# Reading a nanobody interface on methyltransferase G

The starting design is a nanobody that lays its three CDR loops and part of its framework across a mostly helical face of ribosomal RNA small subunit methyltransferase G.

Target: MGEFERLRFLLEQKGISLSPDKWARLEAYKSLLLLWGNRFALVSRRDLREGLEKHFADSLLISPYIAGQHVLDLGSGAGFPGIPLAIVLDDKRFTLIESRKKKCAFLREVRRELGLENIEVVNARWEDLEYEADIALARATGGVEKLLDELPHLLKKGGYLLLYSADKRLDLRPERIETIENPYRPAPFYLLFIRRD

Starting nanobody: QVQLQESGGGLVQAGGSLRLSCAASGTGYRMLPPGWYRQAPGKEREFVAAIFRSGFADYADSVKGRFTISRDNAKNTVYLQMNSLKPEDTAVYYCAVIMLNLVELRAGLYWGQGTQVTVSS

Backbone model:
Amino acid sequence: MGEFERLRFLLEQKGISLSPDKWARLEAYKSLLLLWGNRFALVSRRDLREGLEKHFADSLLISPYIAGQHVLDLGSGAGFPGIPLAIVLDDKRFTLIESRKKKCAFLREVRRELGLENIEVVNARWEDLEYEADIALARATGGVEKLLDELPHLLKKGGYLLLYSADKRLDLRPERIETIENPYRPAPFYLLFIRRD
Amino acid sequence: QVQLQESGGGLVQAGGSLRLSCAASGTGYRMLPPGWYRQAPGKEREFVAAIFRSGFADYADSVKGRFTISRDNAKNTVYLQMNSLKPEDTAVYYCAVIMLNLVELRAGLYWGQGTQVTVSS
């Protein structure tokens, strides 16, 4: 049955059409989250009650904005947005950075079980790492200013932090702001483009 | 089509052991990380154990050190070895498996019909 049928329809309205093998992998990932998610705080009790489609939509709606070849998912957690994006953008390389050992074990199993050859899982704090990626993905939380200080160690010059935020955060001087309308949520949120000079 | 065959339950005295098994079948399907849940009368279904293909396993705190989950990947079978059983382990035990078929492009979470385990004092 089309558990993602509403999501598929909404994505197609936005010009995002996925092949059936990508849908099968997304469904398998959802099943892994349903079976494992509550054990590691990967999904909330509300998520189990309401469904996970809101998180998939959050992830997949930003796929048109992912430029370049190497993407970091900072504090990947359960794998949103990194896993859905890696399934869909199978020609790009994703590095999922997560500090919690058990969460990394889950992410590595997802990679293995779904044959996601374009994913690497790194059990570390992103503050301790060095990369020259094109894109870094993160959520706006406390301490975002420290993340901005670390961009020279994570991104190539001219690369971008794409930051999920409830607010436009003009204090961060984003080069670009996109409003993300997710019908599974009561309000839109913003994707902030912050360039590494 | 996916079919699950559960076995190994029954009545046992406290301190005893049981071994549950759950064999998943279906042409072209691969078993993703399976697990066991249980449900005592009047209570919500609760997690017992799950195991990755790599062998990494997780357990509910109430069963750690007493239960061991394992899998036979060639047979698409998951096992739950239950030692030092207590009356509070009395429940219906459900196998939960995720099956993926990349040829037919299908995936899903499947539940066994349940296996009664009764531990008498």
């Amino acid at each position: 049955m089309g558990e993602f049928e509403r999501l598929r329809f909404l994505l197609e309205q936005k010009g995002i059409s996925l092949s059936p093998d990508k849908w099968a992998r997304l469904e398998a990932y959802k099943s892994l989250l349903l079976l494992w998610g509550n054990r590691f705080a990967l999904v909330s009790r509300r998520d189990l009650r309401e469904g996970l489609e809101k998180h998939f939509a959050d992830s997949l709606l930003i796929s048109p904005y992912i430029a370049g070849q190497h993407v970091l998912d900072l504090g990947s957690g359960a794998g949103f947005p990194g896993i859905p994006l890696a399934i869909v953008l199978d020609d790009k390389r994703f590095t999922l950075i997560e500090s919690r050992k058990k969460k990394c074990a889950f992410l590595r199993e997802v990679r293995r079980e779904l044959g996601l050859e374009n994913i690497e899982v790194v059990n570390a704090r992103w503050e301790d790492l060095e990369y020259e990626a094109d894109i870094a993905l993160a959520r706006a939380t406390g301490g975002v200013e420290k993340l901005l200080d670390e961009l020279p160690h994570l991104l190539k010059k001219g690369g971008y932090l794409l930051l999920y935020s409830a607010d436009k955060r003009l204090d961060l001087r984003p080069e670009r702001i996109e409003t993300i309308e997710n019908p599974y949520r009561p309000a839109p949120f913003y994707l902030l483009f912050i360039r590494r000079d | 089509q996916v079919q699950l065959q559960e076995s190994g339950g029954g009545l046992v005295q406290a301190g005893g052991s049981l071994r549950l098994s759950c064999a998943a079948s279906g042409t072209g399907y691969r078993m993703l990380p399976p697990g066991w849940y249980r449900q005592a009368p009047g209570k919500e279904r609760e997690f017992v154990a799950a195991i990755f293909r790599s062998g990494f396993a997780d357990y509910a705190d109430s069963v750690k050190g007493r239960f061991t989950i394992s899998r036979d990947n060639a047979k698409n079978t998951v096992y739950l070895q239950m030692n030092s059983l207590k009356p509070e382990d009395t429940a219906v035990y459900y196998c939960a498996v995720i099956m993926l078929n990349l040829v037919e492009l299908r995936a899903g979470l499947y539940w066994g019909q349940g296996t009664q385990v009764t531990v008498s004092s």

Numbering runs sequentially along each chain, with no antibody scheme. CDR1 and CDR2 sit around the target's W36 and E113, with CDR2 also reaching the loop residue R39. Framework Y37 rests on target L35, and CDR3 follows the helical stretch from P20 to L35.

Every structure and binding outcome here is a prediction, untested by experiment. Each mutant is built from and compared with the reference, the best design so far, and its replacements carry forward only if it becomes the new reference.

## CDR2 and the end of CDR3

Once R53Q and D58E are in CDR2, predicted affinity is about the same. Q53 gives up a salt bridge to target E113 and contact with R112, but hydrogen-bonds to E113 through backbone. E58 keeps the salt bridge to target R39, loses K102 and exchanges F40 for W36. The gains and losses may roughly cancel.

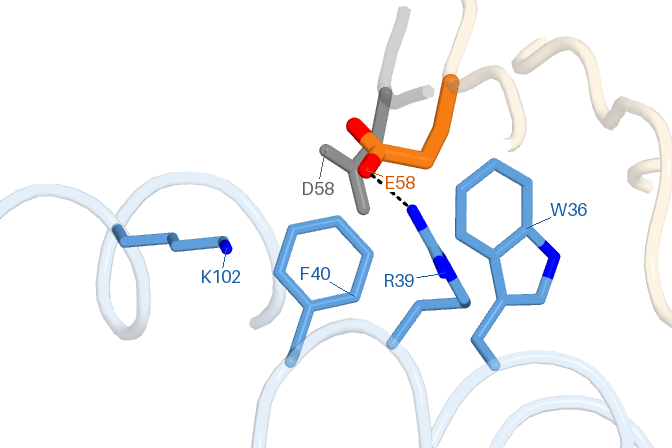
D58E near target W36, R39, F40 and K102, with the old side chain gray, the new one orange and target residues blue. In every panel, a dashed line is a polar contact in that particular model; only those that persist from model to model count as bonds in the text.

Incorporating A107I and L109D in CDR3 is predicted to reduce affinity sharply. In the reference, A107 lies against target E27 and A28, while L109 only grazes S31. The mutant cannot be placed reliably, so its contacts are unknown. Crowding from isoleucine and an unwelcome charge from aspartate are both plausible.

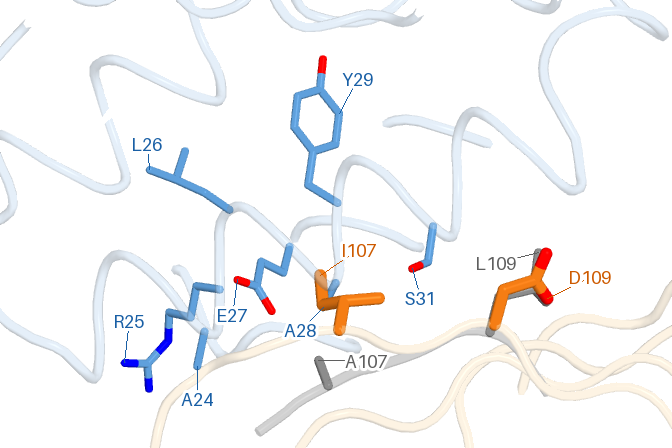
A107I and L109D laid onto the earlier design's pose, near target A24 through Y29 and S31.

After S54T and F56L in CDR2, modelled affinity drops. T54 turns a glancing contact into packing against target E109 and R112, with a hydrogen bond to E109. L56, however, only skims W36 and A105, whereas phenylalanine rested on A105. The lost packing may outweigh the new bond, though neither replacement is tested alone.

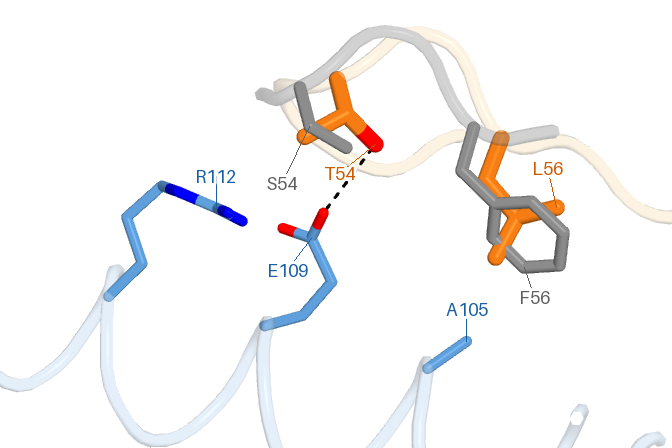
S54T and F56L beside target A105, E109 and R112.

## Around target L32, L35 and W36

In silico, affinity declines with A96D, at the base of CDR3. Alanine packs against target L35, whereas aspartate forms a salt bridge with R39 in a shifted pose. Binder P33 and A50 gain contacts with R39, but P33 leaves target L32 and E113, and R30 loses its hydrogen bond to E113. The new charge pair seems a poor trade for the original seating.

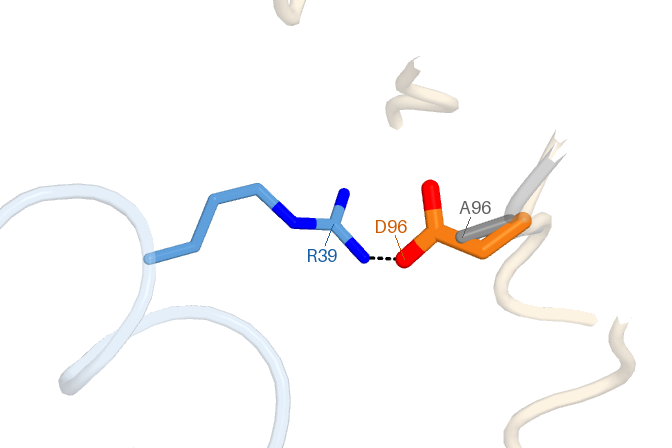
A96D and target R39, with the old binder laid onto the new pose.

The I98V mutant, also in CDR3, is predicted to be the stronger binder. Valine keeps isoleucine's contacts with target S31 and L32 but lets go of L35. Meanwhile, binder F52 gains packing on target A105, and R53 on E113. A slightly smaller hydrophobic side chain may let CDR2 settle closer. This mutant becomes the reference.

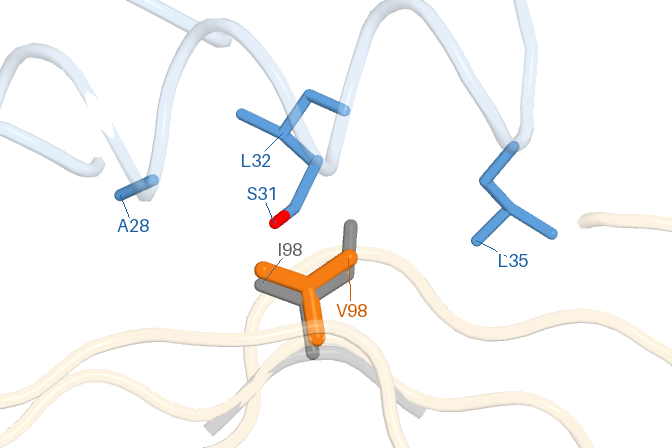
I98V among target A28, S31, L32 and L35.

With F52S in CDR2, expected affinity is far lower. The phenylalanine ring touches target W36, F40, A105, F106 and E109, while serine only brushes W36 and E109. Binder R53 also loses its salt bridge to E113, and F56 its contact with F40. The ring appears both to fill a largely hydrophobic patch and to position its neighbors.

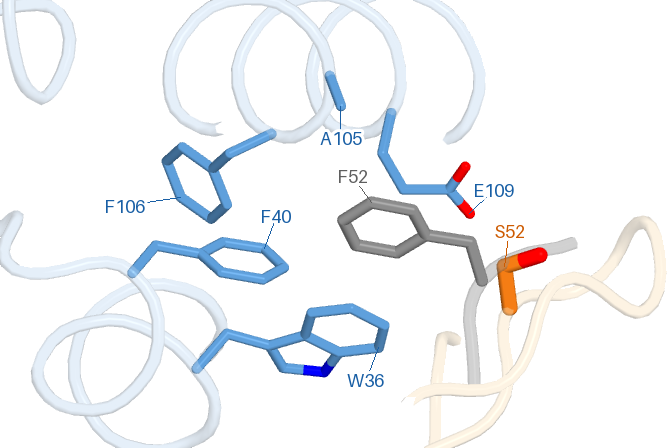
F52S facing target W36, F40, A105, F106 and E109.

Adding L32G in CDR1 and G108S in CDR3 cuts predicted affinity steeply. The binder's L32 packs against the target's L32 and E113, and glycine keeps only a trace of the latter contact. Position 108 grazes target S31 either way. Despite some new packing elsewhere, the missing leucine is the likelier cause, though the pair is not separated.

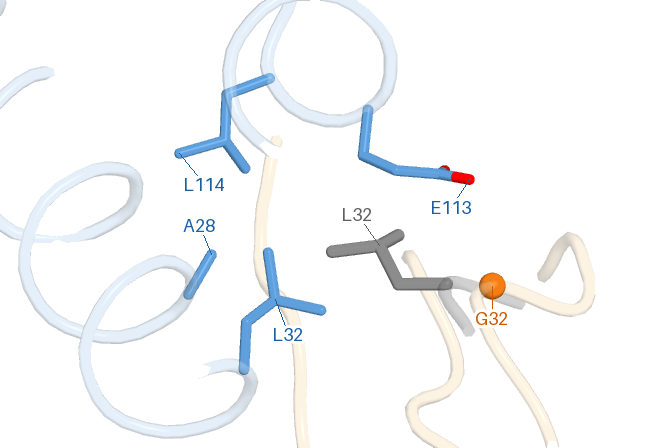
L32G near target A28, L32, E113 and L114.

## Along CDR3 and CDR1

Computed affinity after A96Q and L105Q, both in CDR3, is greatly reduced. In the reference, A96 sits lightly against target L35, and L105 covers P20 and D21. No dependable pose emerges for the mutant. Together with A96D, this hints that position 96 dislikes larger polar residues, but L105Q could also contribute.

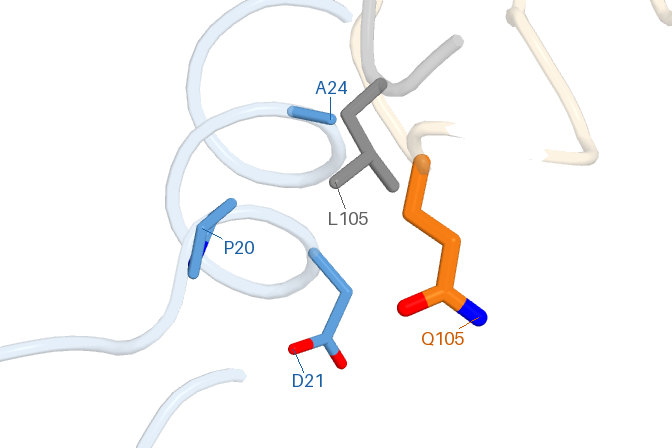
L105Q beside target P20, D21 and A24.

In silico, the CDR3 mutant with L102S and L105K is on par with the reference. S102 abandons leucine's contact with target R25. K105 still lies on P20 and D21, as its long carbon chain allows, and adds a salt bridge to D21. Either both changes matter little or they offset each other.

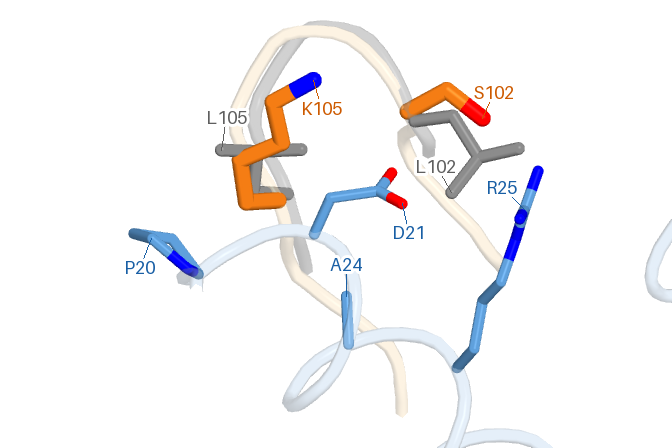
L105K and L102S near target P20, D21, A24 and R25.

The R30K mutant, in CDR1, is predicted to bind about as well as the reference. Lysine preserves the salt bridge to target E113 but loses arginine's packing there and its hydrogen bond to the backbone. Those extra contacts appear dispensable.

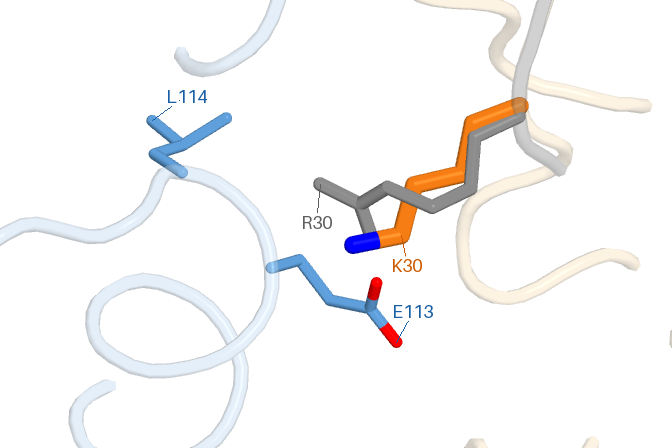
R30K next to target E113 and L114.

Once P33A in CDR1 and L102S in CDR3 are in the sequence, predicted affinity is higher. Proline packs against target L32, W36, E109 and E113. Alanine sheds that packing but keeps a backbone hydrogen bond to W36 and adds one to E113, perhaps because it has the backbone NH that proline lacks. S102 again leaves target R25.

Elsewhere, binder S54 gains a hydrogen bond to target E109, while R30 loses its salt bridge. Neither replacement is isolated, and both enter the new reference.

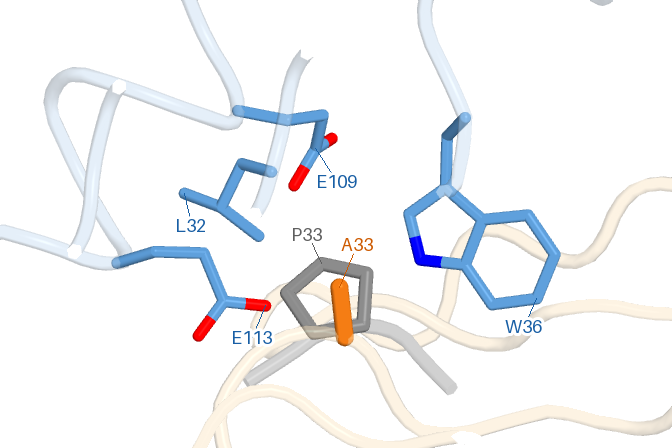
P33A among target L32, W36, E109 and E113.

Incorporating V98T and G108E in CDR3 is expected to reduce affinity. Threonine, similar in shape to valine, keeps target A28 and S31 and hydrogen-bonds to S31, but loses L32. E108 makes only faint contact with target E3 and S31, and binder L100 and L105 slip off A24 and D21. Either the added polarity at 98 or the new negative charge could be responsible.

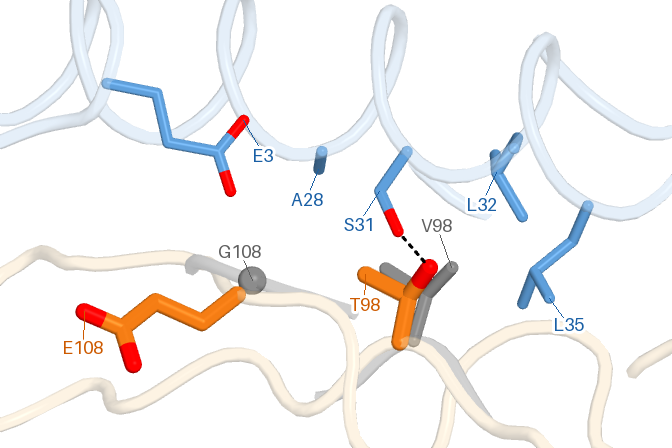
V98T and G108E near target E3, A28, S31, L32 and L35.

Predicted affinity after R106A, also in CDR3, is essentially unchanged. Both side chains merely brush target A24, so the arginine seems to contribute little to the interface.

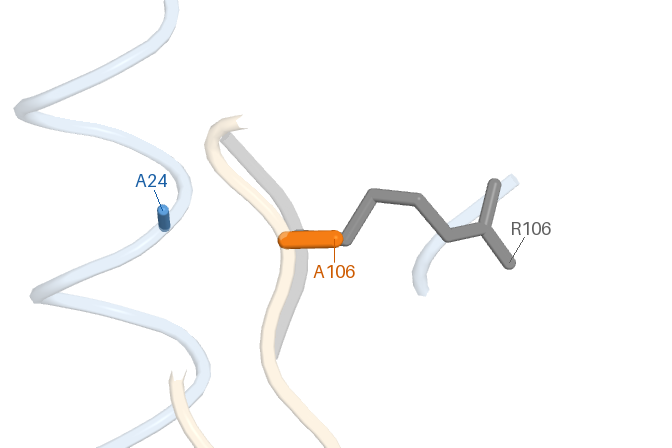
R106A beside target A24.

## The target surface from P20 to R39

In silico, combining P34G in CDR1 with L105K in CDR3 improves affinity greatly. Position 34 trades a slight touch on target W36 for one on L35, and K105 again adds a salt bridge to D21 while covering P20. Binder Y37 gains a hydrogen bond to the backbone of target L34, A50 gains packing on L35, and F52 on L32. Binder R30 and A33 lose hydrogen bonds involving backbone.

Glycine's flexibility may let the binder reseat. L105K brought no net gain when paired with L102S, but that was a different background, so the credit remains shared. This mutant becomes the reference.

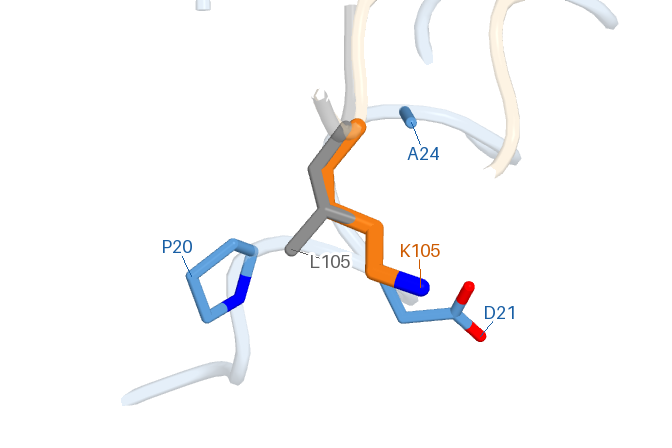
L105K against target P20, D21 and A24.

The CDR3 mutant with A107Y and L109V is predicted to be much the weaker binder. Y107 adds target A24 to its contacts with E27 and A28. L109, by now packed against target S31, L34 and L35 with a backbone hydrogen bond to S31, becomes a valine that keeps only the S31 packing. Lost reach at 109, excess bulk at 107, or both could explain the fall.

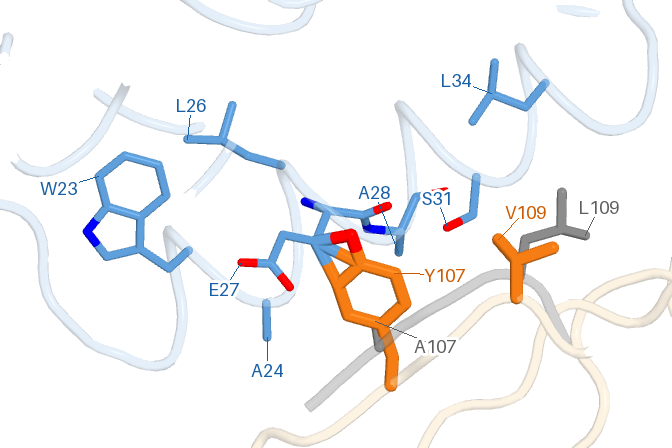
A107Y and L109V near target W23, A24, L26, E27, A28, S31 and L34.

With G35L in CDR1, modelled affinity is lower. The new leucine packs against the target's L35, which glycine scarcely reached. But binder Y37 loses its packing on that same residue and its hydrogen bond to target L34, and A33 comes off W36. The added bulk appears to displace more useful contacts.

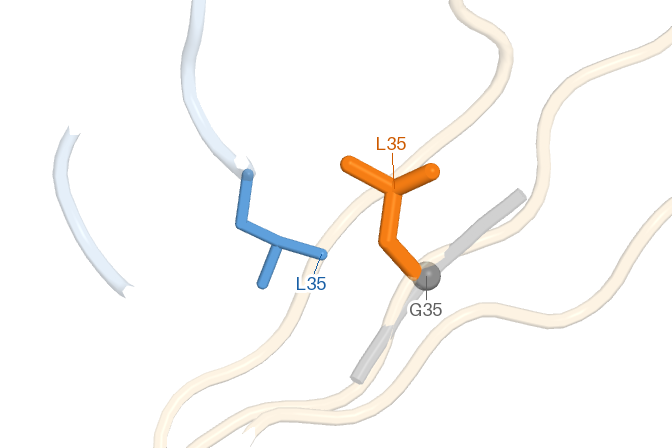
G35L facing the target's L35.

## CDR2 beside target W36

Introducing A50R and F56Y in CDR2 lowers predicted affinity. Alanine sits against target L35 and W36. Arginine hydrogen-bonds to their backbones and packs on W36 and R39, but brings its positive charge close to that of R39. Y56 keeps target E109 while losing W36 and A105, and binder Y37 loses contacts with L34 and L35. Repulsion and crowding are plausible causes, though the replacements are not separated.

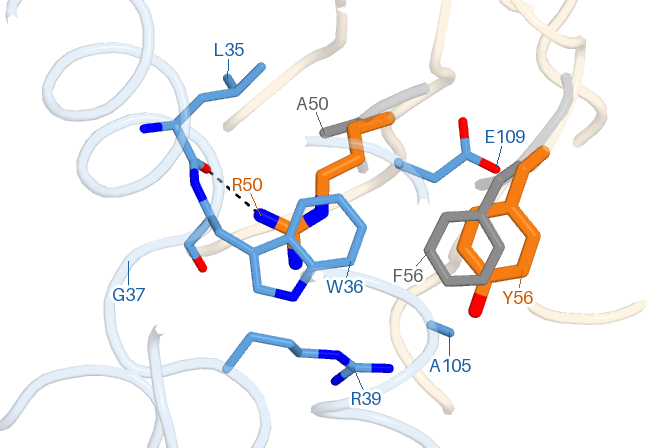
A50R and F56Y near target L35, W36, G37, R39, A105 and E109.

Expected affinity after F56I alone is about the same. Isoleucine also keeps target E109 and loses W36 and A105, while binder R53 gains a hydrogen bond to E113 through backbone. The ring is evidently not essential in this background, which cautions against blaming position 56 for the earlier paired declines.

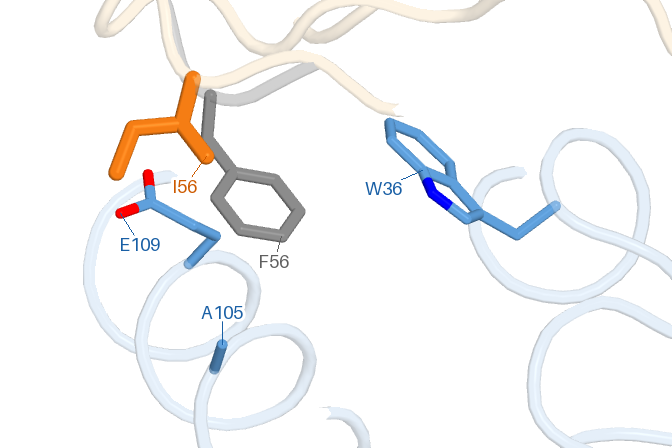
F56I beside target W36, A105 and E109.

## What this target wants

The best design overall carries P33A, P34G, I98V, L102S and L105K. It has a confidently modelled interface and is predicted to bind far better than the start.

Final nanobody: QVQLQESGGGLVQAGGSLRLSCAASGTGYRMLAGGWYRQAPGKEREFVAAIFRSGFADYADSVKGRFTISRDNAKNTVYLQMNSLKPEDTAVYYCAVVMLNSVEKRAGLYWGQGTQVTVSS

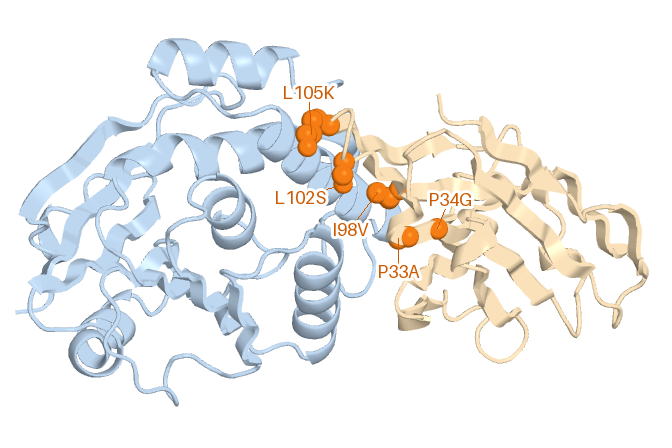
The final complex, with the target pale blue, the binder pale orange and side chains that differ from the start as orange spheres.

The predictions favor hydrophobic cover over the target's L32, L35, W36 and F106. Binder F52 has the clearest support as a large aromatic anchor, and valine is preferred to isoleucine at 98. Keeping leucines at binder positions 32 and 109 looks prudent, although that evidence comes from paired replacements.

They also favor small binder residues: glycine at 35, alanine at 96 and, on paired evidence, alanine at 33, 50 and 107 and glycine at 34. Room near target L35 seems to let framework Y37 pack there and hydrogen-bond to the backbone.

Around this core, the best model pairs binder R53 with target E113, D58 with R39 and K105 with D21, though none of these salt bridges is shown to be essential. Binder positions 30, 56 and 106 tolerate the single replacements tried.

The predictions argue against stripping away the large hydrophobic side chains, adding bulk beside target L35 or placing aspartate at 96, and possibly against positive charge next to target R39. A new contact is a poor bargain when it unseats its neighbors.